# Side-chain substitutions in a minibinder against a bacterial FeoA-like protein

An exposed β-strand poses two chemical problems for a binder: its backbone offers polar groups for hydrogen bonding, while the surrounding side chains present a mixed nonpolar, polar and charged surface. The site studied here, on a bacterial ferrous iron transporter FeoA-like domain-containing protein, combined such a strand with neighbouring strands and helices.

Target sequence: MFGFFRKTKTKQCDRNSLFGAEINKAYTIKSIDDGDKEMVHFLNTLGCYAGESITVVSVLSDTFVISIKDARYSIDSDLAKTVLLN

Starting minibinder, 63 residues: NPYHQIIIVAPYHPPPILVSKEMSEKEIIEVIKKARKEYPKAKISDEMIEKHAKVIKLYLKNQ

The predicted pose of the binder on its target:
């Protein structure tokens, strides 16, 4: 049986989000996929929007310290998963 | 500058906090709790405050 049953890769189309980001590496934000429009607006006012640079500085369990424009933010994993990266 | 300004992001976040490398995790928790009390719309549980304090302490250790 050669590899025509190799469909397991379809589950690897995970979203490229801040949750999986390498620490201390700058990324460009692609989009924010959050259903809470007030949260999205707030993030936009902080400079967290498409095209902006973002870096994860520290991670512990399900919380993150991130850097945007030299400001520091502490966020949870649910929010990190909404920040999609290029 | 020995102080670091950090913004905790929640639906209604408390004001920015000022923390330093010399602060214990417990001291950071108390600063966040004070900020939450001064901004009563903040919806951040004690459990979440403890988690934020831990990652903030880790961040400060690496500065």
């Amino acid at each position: 049986m050669f590899g025509f049953f190799r469909k397991t890769k379809t589950k690897q189309c995970d979203r490229n989000s801040l949750f999986g980001a390498e620490i201390n590496k700058a990324y460009t934000i692609k989009s924010i996929d959050d259903g809470d429009k007030e949260m999205v607006h707030f993030l936009n006012t902080l400079g967290c929007y498409a095209g902006e640079s973002i870096t994860v500085v520290s991670v512990l369990s399900d919380t993150f310290v991130i850097s945007i424009k030299d400001a520091r933010y502490s966020i949870d994993s649910d929010l990190a998963k909404t920040v999609l990266l290029n | 500058n020995p102080y670091h300004q950090i913004i905790i992001v929640a639906p209604y976040h408390p004001p920015p906090i000022l923390v330093s490398k010399e602060m214990s995790e417990k001291e950071i928790i108390e600063v966040i709790k004070k900020a939450r009390k001064e901004y009563p719309k903040a919806k951040i549980s004690d459990e979440m405050i403890e988690k934020h304090a831990k990652v903030i302490k880790l961040y400060l250790k690496n500065q």

All structures and binding outcomes described here came from computation, not from experiment. Each trial altered the template, meaning the best design up to that point.

In the starting design, the binder's first strand paired with the backbone of target Arg72 and Ser74, placing binder Val9 among target Phe42, Tyr73, Ile75 and Leu79. The binder's second helix lay across the target's sheet.

## The binder's strands and the adjoining helix

Trial 1 introduced I7R and I8Y into the first strand, and predicted affinity was much lower. Binder Arg7 preserved the isoleucine's backbone hydrogen bonds to target Arg72 and Ser74 and its contact with Tyr73. Position 8 only grazed target Ser74 with either side chain. In the helix, binder His52 gained contact with target Thr63, and binder Leu58 left target Ser58. These small changes did not explain the loss. Repulsion between the new arginine and target Arg72 was possible, as was a poor fit of the tyrosine, but neither substitution was tested alone.

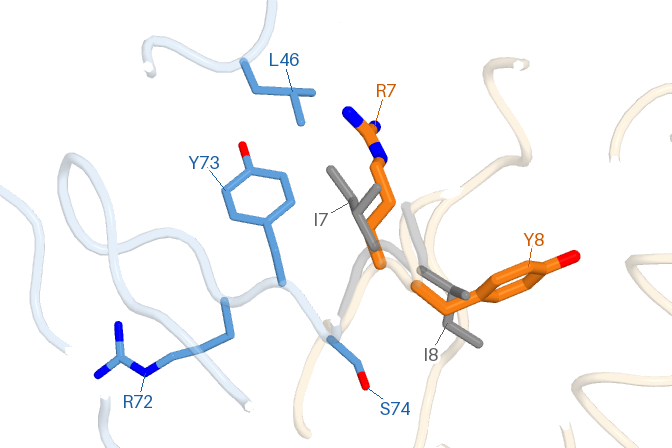
Binder substitutions I7R and I8Y beside target Leu46, Arg72, Tyr73 and Ser74, with old side chains in gray, new ones in orange and target residues in blue. Dashes in these pictures mark polar contacts in a single prediction; a bond that most other predictions lack is treated as absent in the text.

Trial 2 combined V9R in the first strand with V55S in the second helix and came out far behind in the prediction. Binder Arg9 kept the backbone bond to target Ser74 but lost Tyr73, and it brought a charge into nonpolar surroundings. Binder Val55 had nestled among target Ser58, Val59, Leu60, Thr63, Phe64 and Val65. Serine formed hydrogen bonds with target Ser58 and Thr63 but stayed closely fitted only to Thr63. Either substitution could have cost hydrophobic burial.

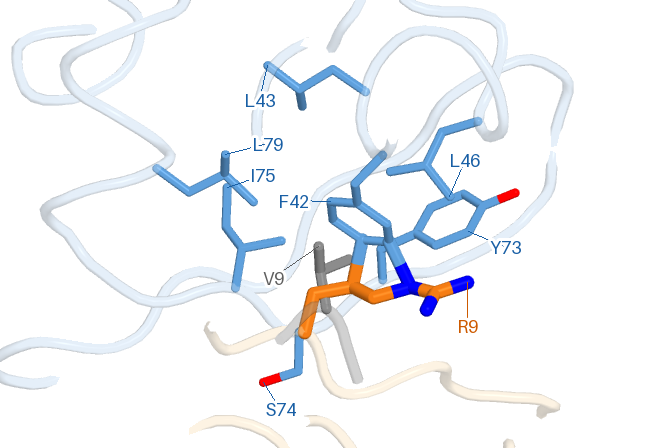
Binder substitution V9R among target Phe42, Tyr73, Ser74, Ile75 and Leu79.

In trial 3, P14I in the second strand was predicted to strengthen binding, and this design became the template. Neither proline nor isoleucine made a lasting contact with the target, and a salt bridge from binder Lys51 to target Asp62 disappeared, so the contacts did not account for the gain. Isoleucine suits β-strands and supplies the backbone NH that proline lacks, which may have steadied the binder's own structure.

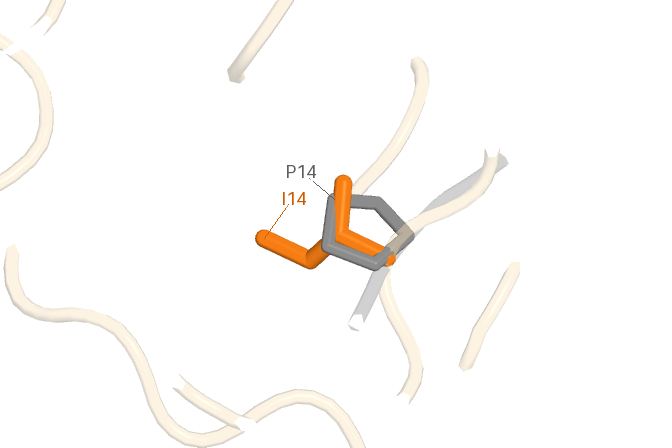
Binder substitution P14I, with no target residue near enough to be drawn.

Trial 4 made V9R alone, and the design underperformed severely in silico. Arginine retained the backbone bond to target Ser74 and contact with Phe42 and Leu79, but gave up Tyr73 and Ile75. The binder's Lys51 salt bridge returned and its Lys54 met target Leu60, without offsetting the loss. This one substitution was therefore enough for a large penalty, probably because a long, charged side chain suited the nonpolar patch poorly.

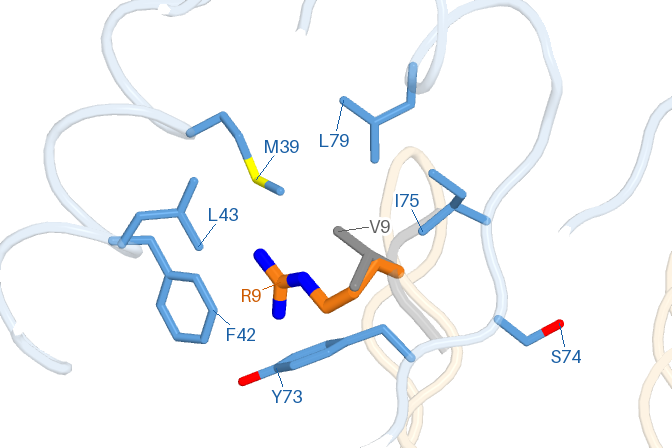
Binder substitution V9R with target Met39, Phe42, Tyr73, Ile75 and Leu79.

Trial 5 placed Q5F and I7P in the first strand and left predicted affinity about the same, so neither was kept. Binder Phe5 rested against target Val65 and Arg72, where glutamine had only brushed Arg72. Proline, which cannot donate a backbone hydrogen bond, lost the pairing at position 7. Binder Ile6, however, took over the bonds to target Arg72 and Ser74 and the contact with Tyr73, while binder Val9 lost target Phe42 and Tyr73. The strand appeared to absorb the proline by pairing through the adjacent residue.

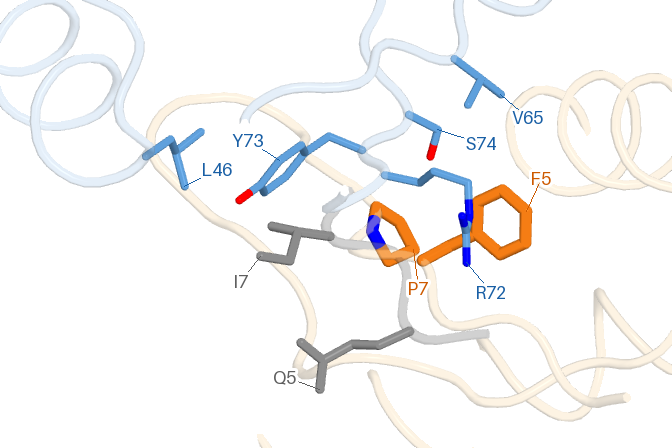
Binder substitutions Q5F and I7P near target Val65, Arg72, Tyr73 and Ser74.

## The face and edge of the target's sheet

With K54L and V55Y in the second helix, the design in trial 6 was far less likely to bind, by the model. In the template, binder Lys54 had only skimmed target Leu60, whereas binder Val55 sat closely against the sheet. The variant could not be placed reliably on the target, so its contacts were unknown. Tyrosine was plausibly too large for the valine's space, although an effect of the leucine could not be excluded.

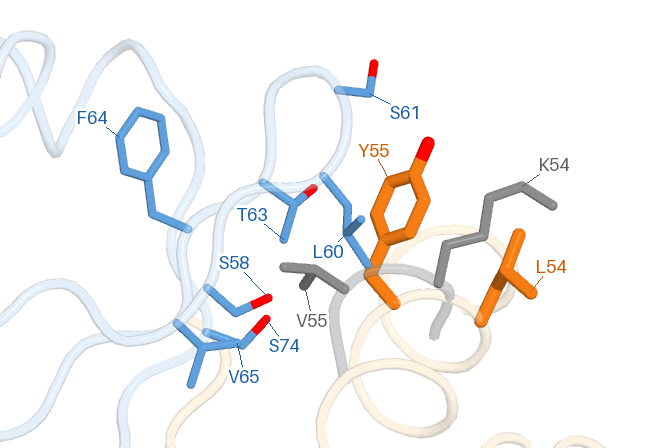
Binder substitutions K54L and V55Y with target Ser58, Leu60, Thr63, Phe64 and Val65.

Trial 7, M48W with L58K in the same helix, was predicted to weaken binding. Binder Met48 had lain at the fringe of target Thr63 and Asp76, and the larger tryptophan made only glancing contact with Asp76. Binder Lys58 exchanged leucine's contact with target Ser58 for a hydrogen bond to the Val59 backbone and contact with Leu60. Other contacts appeared too, including a backbone hydrogen bond from binder Val55 to target Ser58. The added contacts offered no explanation for the decline, and neither substitution could be singled out.

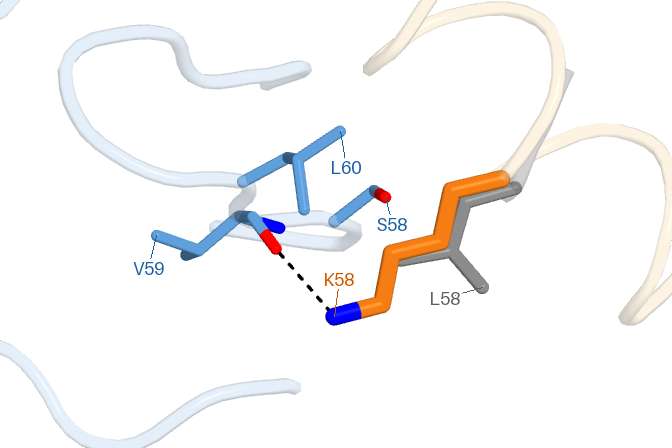
Binder substitution L58K beside target Ser58, Val59 and Leu60.

Predicted affinity was also lower in trial 8, which made Q5N in the first strand. Both amides made only marginal contact with target Arg72, so the interface showed no cause. Asparagine generally favors β-strands less than glutamine does, which may have mattered here.

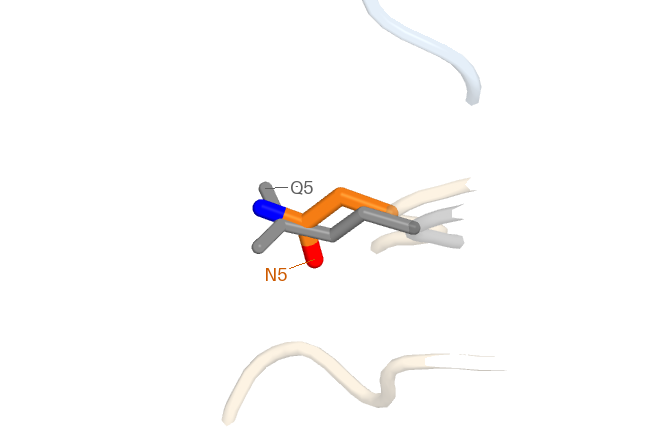
Binder substitution Q5N, with no target residue within drawing range.

Trial 9 made H52S in the second helix and came out far behind the template in the prediction. Histidine had hydrogen-bonded to target Ser74 while lying against Ser74 and Ile75. Serine kept a hydrogen bond to the same residue but lost the close fit, and binder Leu58 also parted from target Ser58. The ring's shape and surface therefore seemed to provide something that a hydrogen bond alone could not.

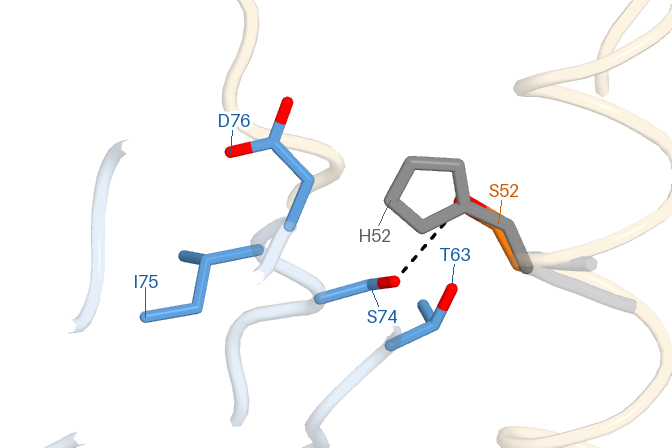
Binder substitution H52S near target Thr63, Ser74, Ile75 and Asp76.

In trial 10, V9S and V55S together were predicted to weaken binding greatly. Binder Ser9 kept its strand pairing and its contact with target Phe42, and added a hydrogen bond to the Ser74 backbone, but lost Tyr73, Ile75 and Leu79. Binder Ser55 again traded most of valine's contacts for hydrogen bonds to target Ser58 and Thr63. Such bonds largely replace bonds to water, so they probably repaid little of the lost nonpolar burial. The share of each position remained unresolved.

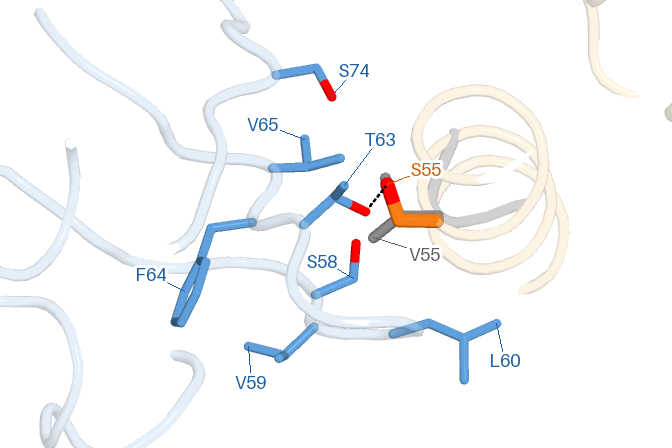
Binder substitution V55S among target Ser58, Val59, Leu60, Thr63, Phe64 and Val65.

Trial 11 made V55M alone, and predicted affinity was much lower. Methionine reached most of valine's partners but not target Phe64. Nearby, binder Ile56 lost target Ser74 and binder Leu58 lost target Ser58, although the binder's Lys51 salt bridge re-formed. Nonpolar character was evidently insufficient at position 55, where the longer, more flexible chain may have kept the helix from seating closely.

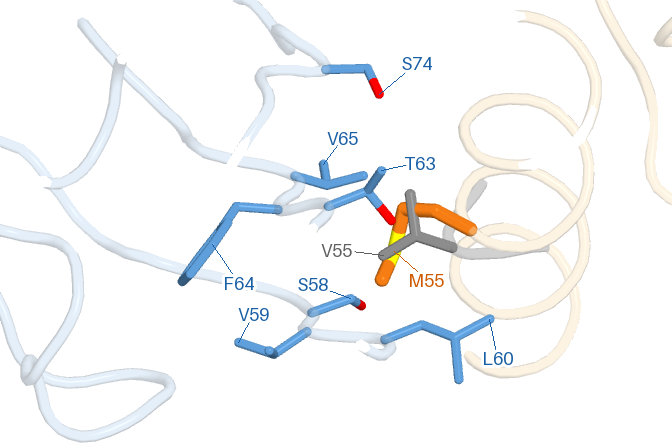
Binder substitution V55M against target Ser58, Val59, Leu60, Thr63, Phe64 and Val65.

## The binder's loops and flanking strands

Trial 12 paired Y12G, in the loop between the strands, with P15M in the second strand. The design outperformed the template in silico, and both substitutions were carried forward. Glycine largely gave up the tyrosine's contacts with target Met39 and Phe42, and position 15 had no persistent target contact before or after. Binder Val9 exchanged target Phe42 for Leu43. Direct contacts did not explain the gain. A more flexible turn, or the removal of a strand proline, may have relieved strain.

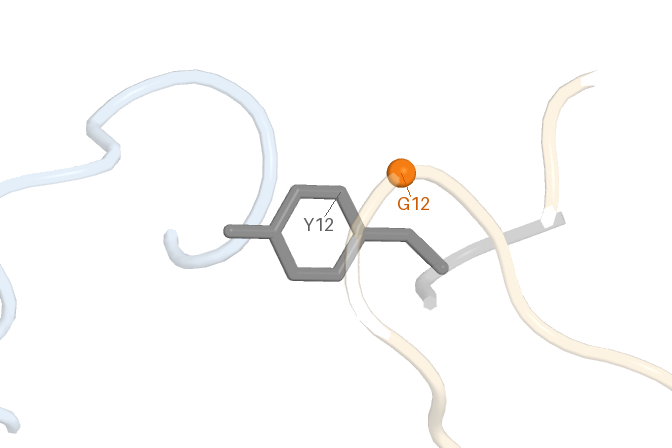
Binder substitution Y12G, with the old binder overlaid on the new pose and no target residue close enough to show.

Trial 13, I7D with I14L, came out level in the prediction and was not retained. Binder Asp7 maintained the backbone bonds to target Arg72 and Ser74 and the contact with Tyr73, consistent with a position that worked mainly through its backbone. Binder Ile14 by now touched target Leu46, and leucine extended that contact to Phe42 and Tyr73. Binder Val9 meanwhile lost target Met39 and Leu43, so gains and losses may have cancelled.

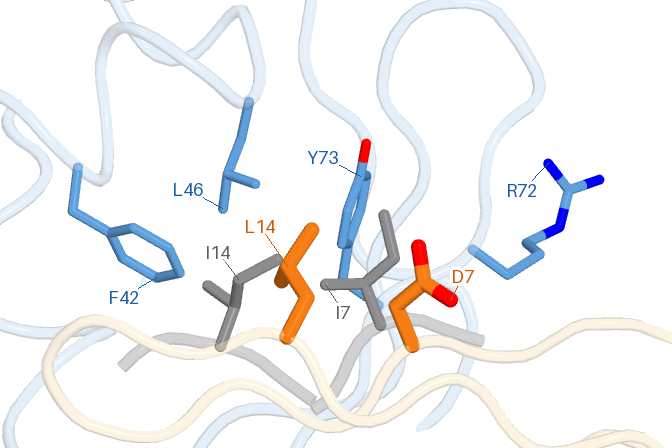
Binder substitutions I7D and I14L with target Phe42, Leu46, Arg72 and Tyr73.

Trial 14 made A10G at the end of the first strand. Predicted affinity was essentially unchanged, and the template stood. Alanine and glycine both lay at the margin of target Met39. Binder Val9 lost target Tyr73 and Ile75, while binder Ile6, Ile14 and Met48 gained target Tyr73, Phe42 and Asp76, respectively. Removing the methyl group seemed to redistribute contacts without net benefit.

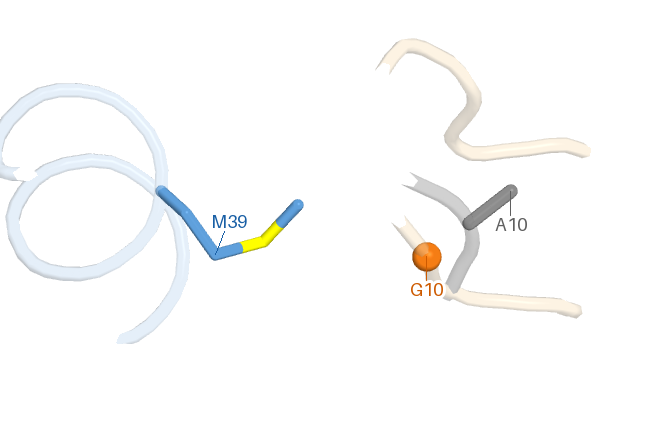
Binder substitution A10G beside target Met39.

The loop substitutions P11G and K43V in trial 15 made the design more likely to bind, by the model, and it became the template. Neither position held a stable target contact before or after. Binder Val9 moved from target Met39 and Leu43 back to Phe42, which binder Ile14 also engaged. Glycine may have let the strands settle against that aromatic ring, but its effect could not be separated from that of K43V.

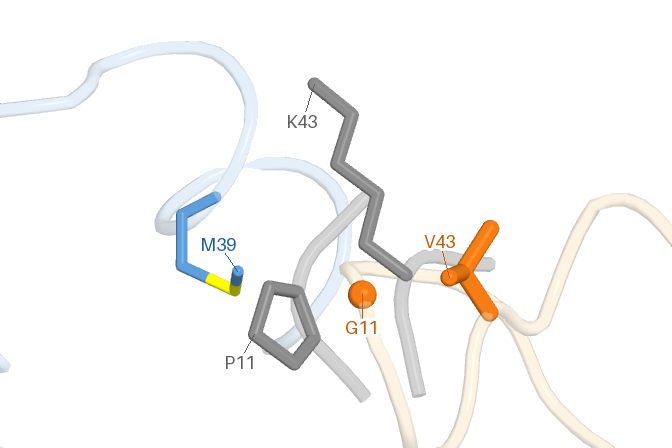
Binder substitutions P11G and K43V, shown with target Met39.

Trial 16 combined I7V in the first strand with I56T in the second helix. It matched the template in silico and was not adopted. Binder Val7 reproduced the backbone bonds to target Arg72 and Ser74 and the contact with Tyr73. Binder Thr56 lost the isoleucine's contact with target Ser74, and binder Ile6 left target Arg72, suggesting that these side-chain contacts contributed little.

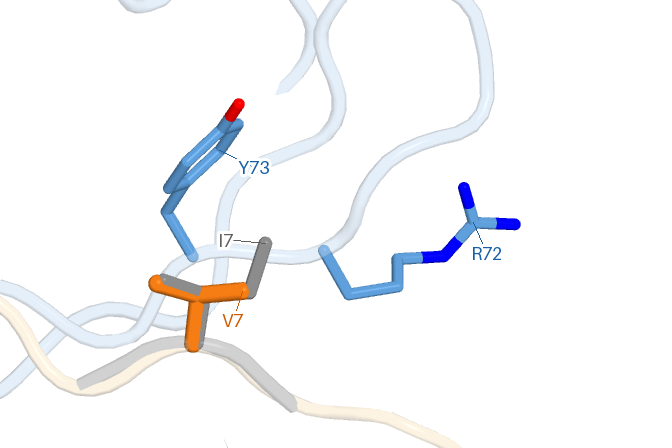
Binder substitution I7V beside target Arg72 and Tyr73.

In trial 17, V9W came out behind in the prediction. Tryptophan kept the backbone bond to target Ser74 and contact with Phe42 and Leu79, but reached Met39 and Leu43 in place of Tyr73 and Ile75. The penalty was smaller than arginine's on an earlier template, consistent with a side chain that suited the patch's chemistry but fitted its shape less well than valine.

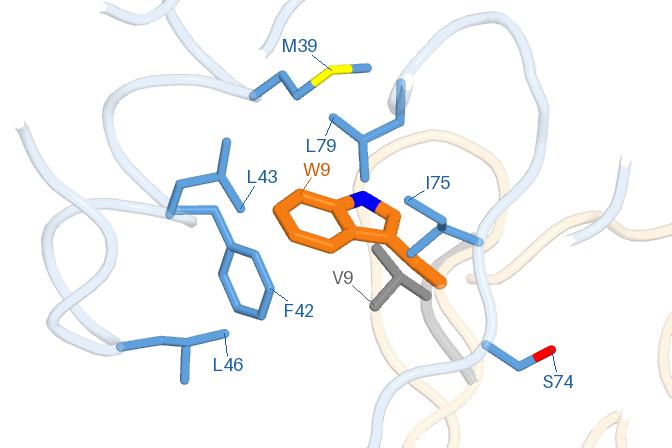
Binder substitution V9W among target Met39, Phe42, Leu43, Ile75 and Leu79.

## The whole interface

The best design was the one from trial 15, carrying P11G, Y12G, P14I, P15M and K43V. Its predicted affinity was much higher than that of the starting design, and its interface was modelled with confidence.

Final sequence: NPYHQIIIVAGGHIMPILVSKEMSEKEIIEVIKKARKEYPKAVISDEMIEKHAKVIKLYLKNQ

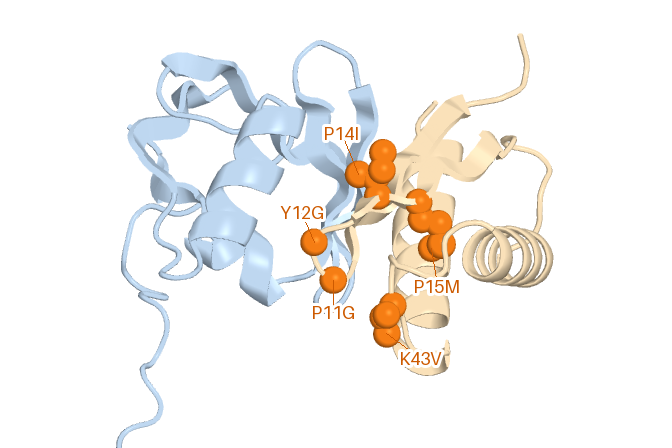
The final complex, with the target in pale blue, the binder in pale orange and side chains that differ from the start as orange spheres.

The predictions favored a binder that paired its backbone with target Arg72 and Ser74 and held a compact nonpolar side chain at each of two sites. Binder Val9 occupied the patch formed by target Phe42, Tyr73, Ile75 and Leu79, and binder Val55 fitted the target's sheet around Ser58, Thr63 and Val65. Binder position 52 did better with histidine, which both hydrogen-bonded to target Ser74 and covered the adjacent surface. Binder Tyr59 contacted target Val57, Val65 and Arg72 but was never varied.

The modelled gains came from substitutions outside this core, and each step included replacing a proline in the turn or second strand. The favored combination had glycines at binder positions 11 and 12, with Ile14 against target Phe42. Binder position 7 accepted several side chains while the strand remained paired, although the I7R and I8Y combination fared very poorly. The predictions argued against arginine or tryptophan at binder position 9, serine at 52 and methionine at 55. Less directly, from paired substitutions, they also disfavored tyrosine at 55 and trading the valines' nonpolar fit for serine hydrogen bonds.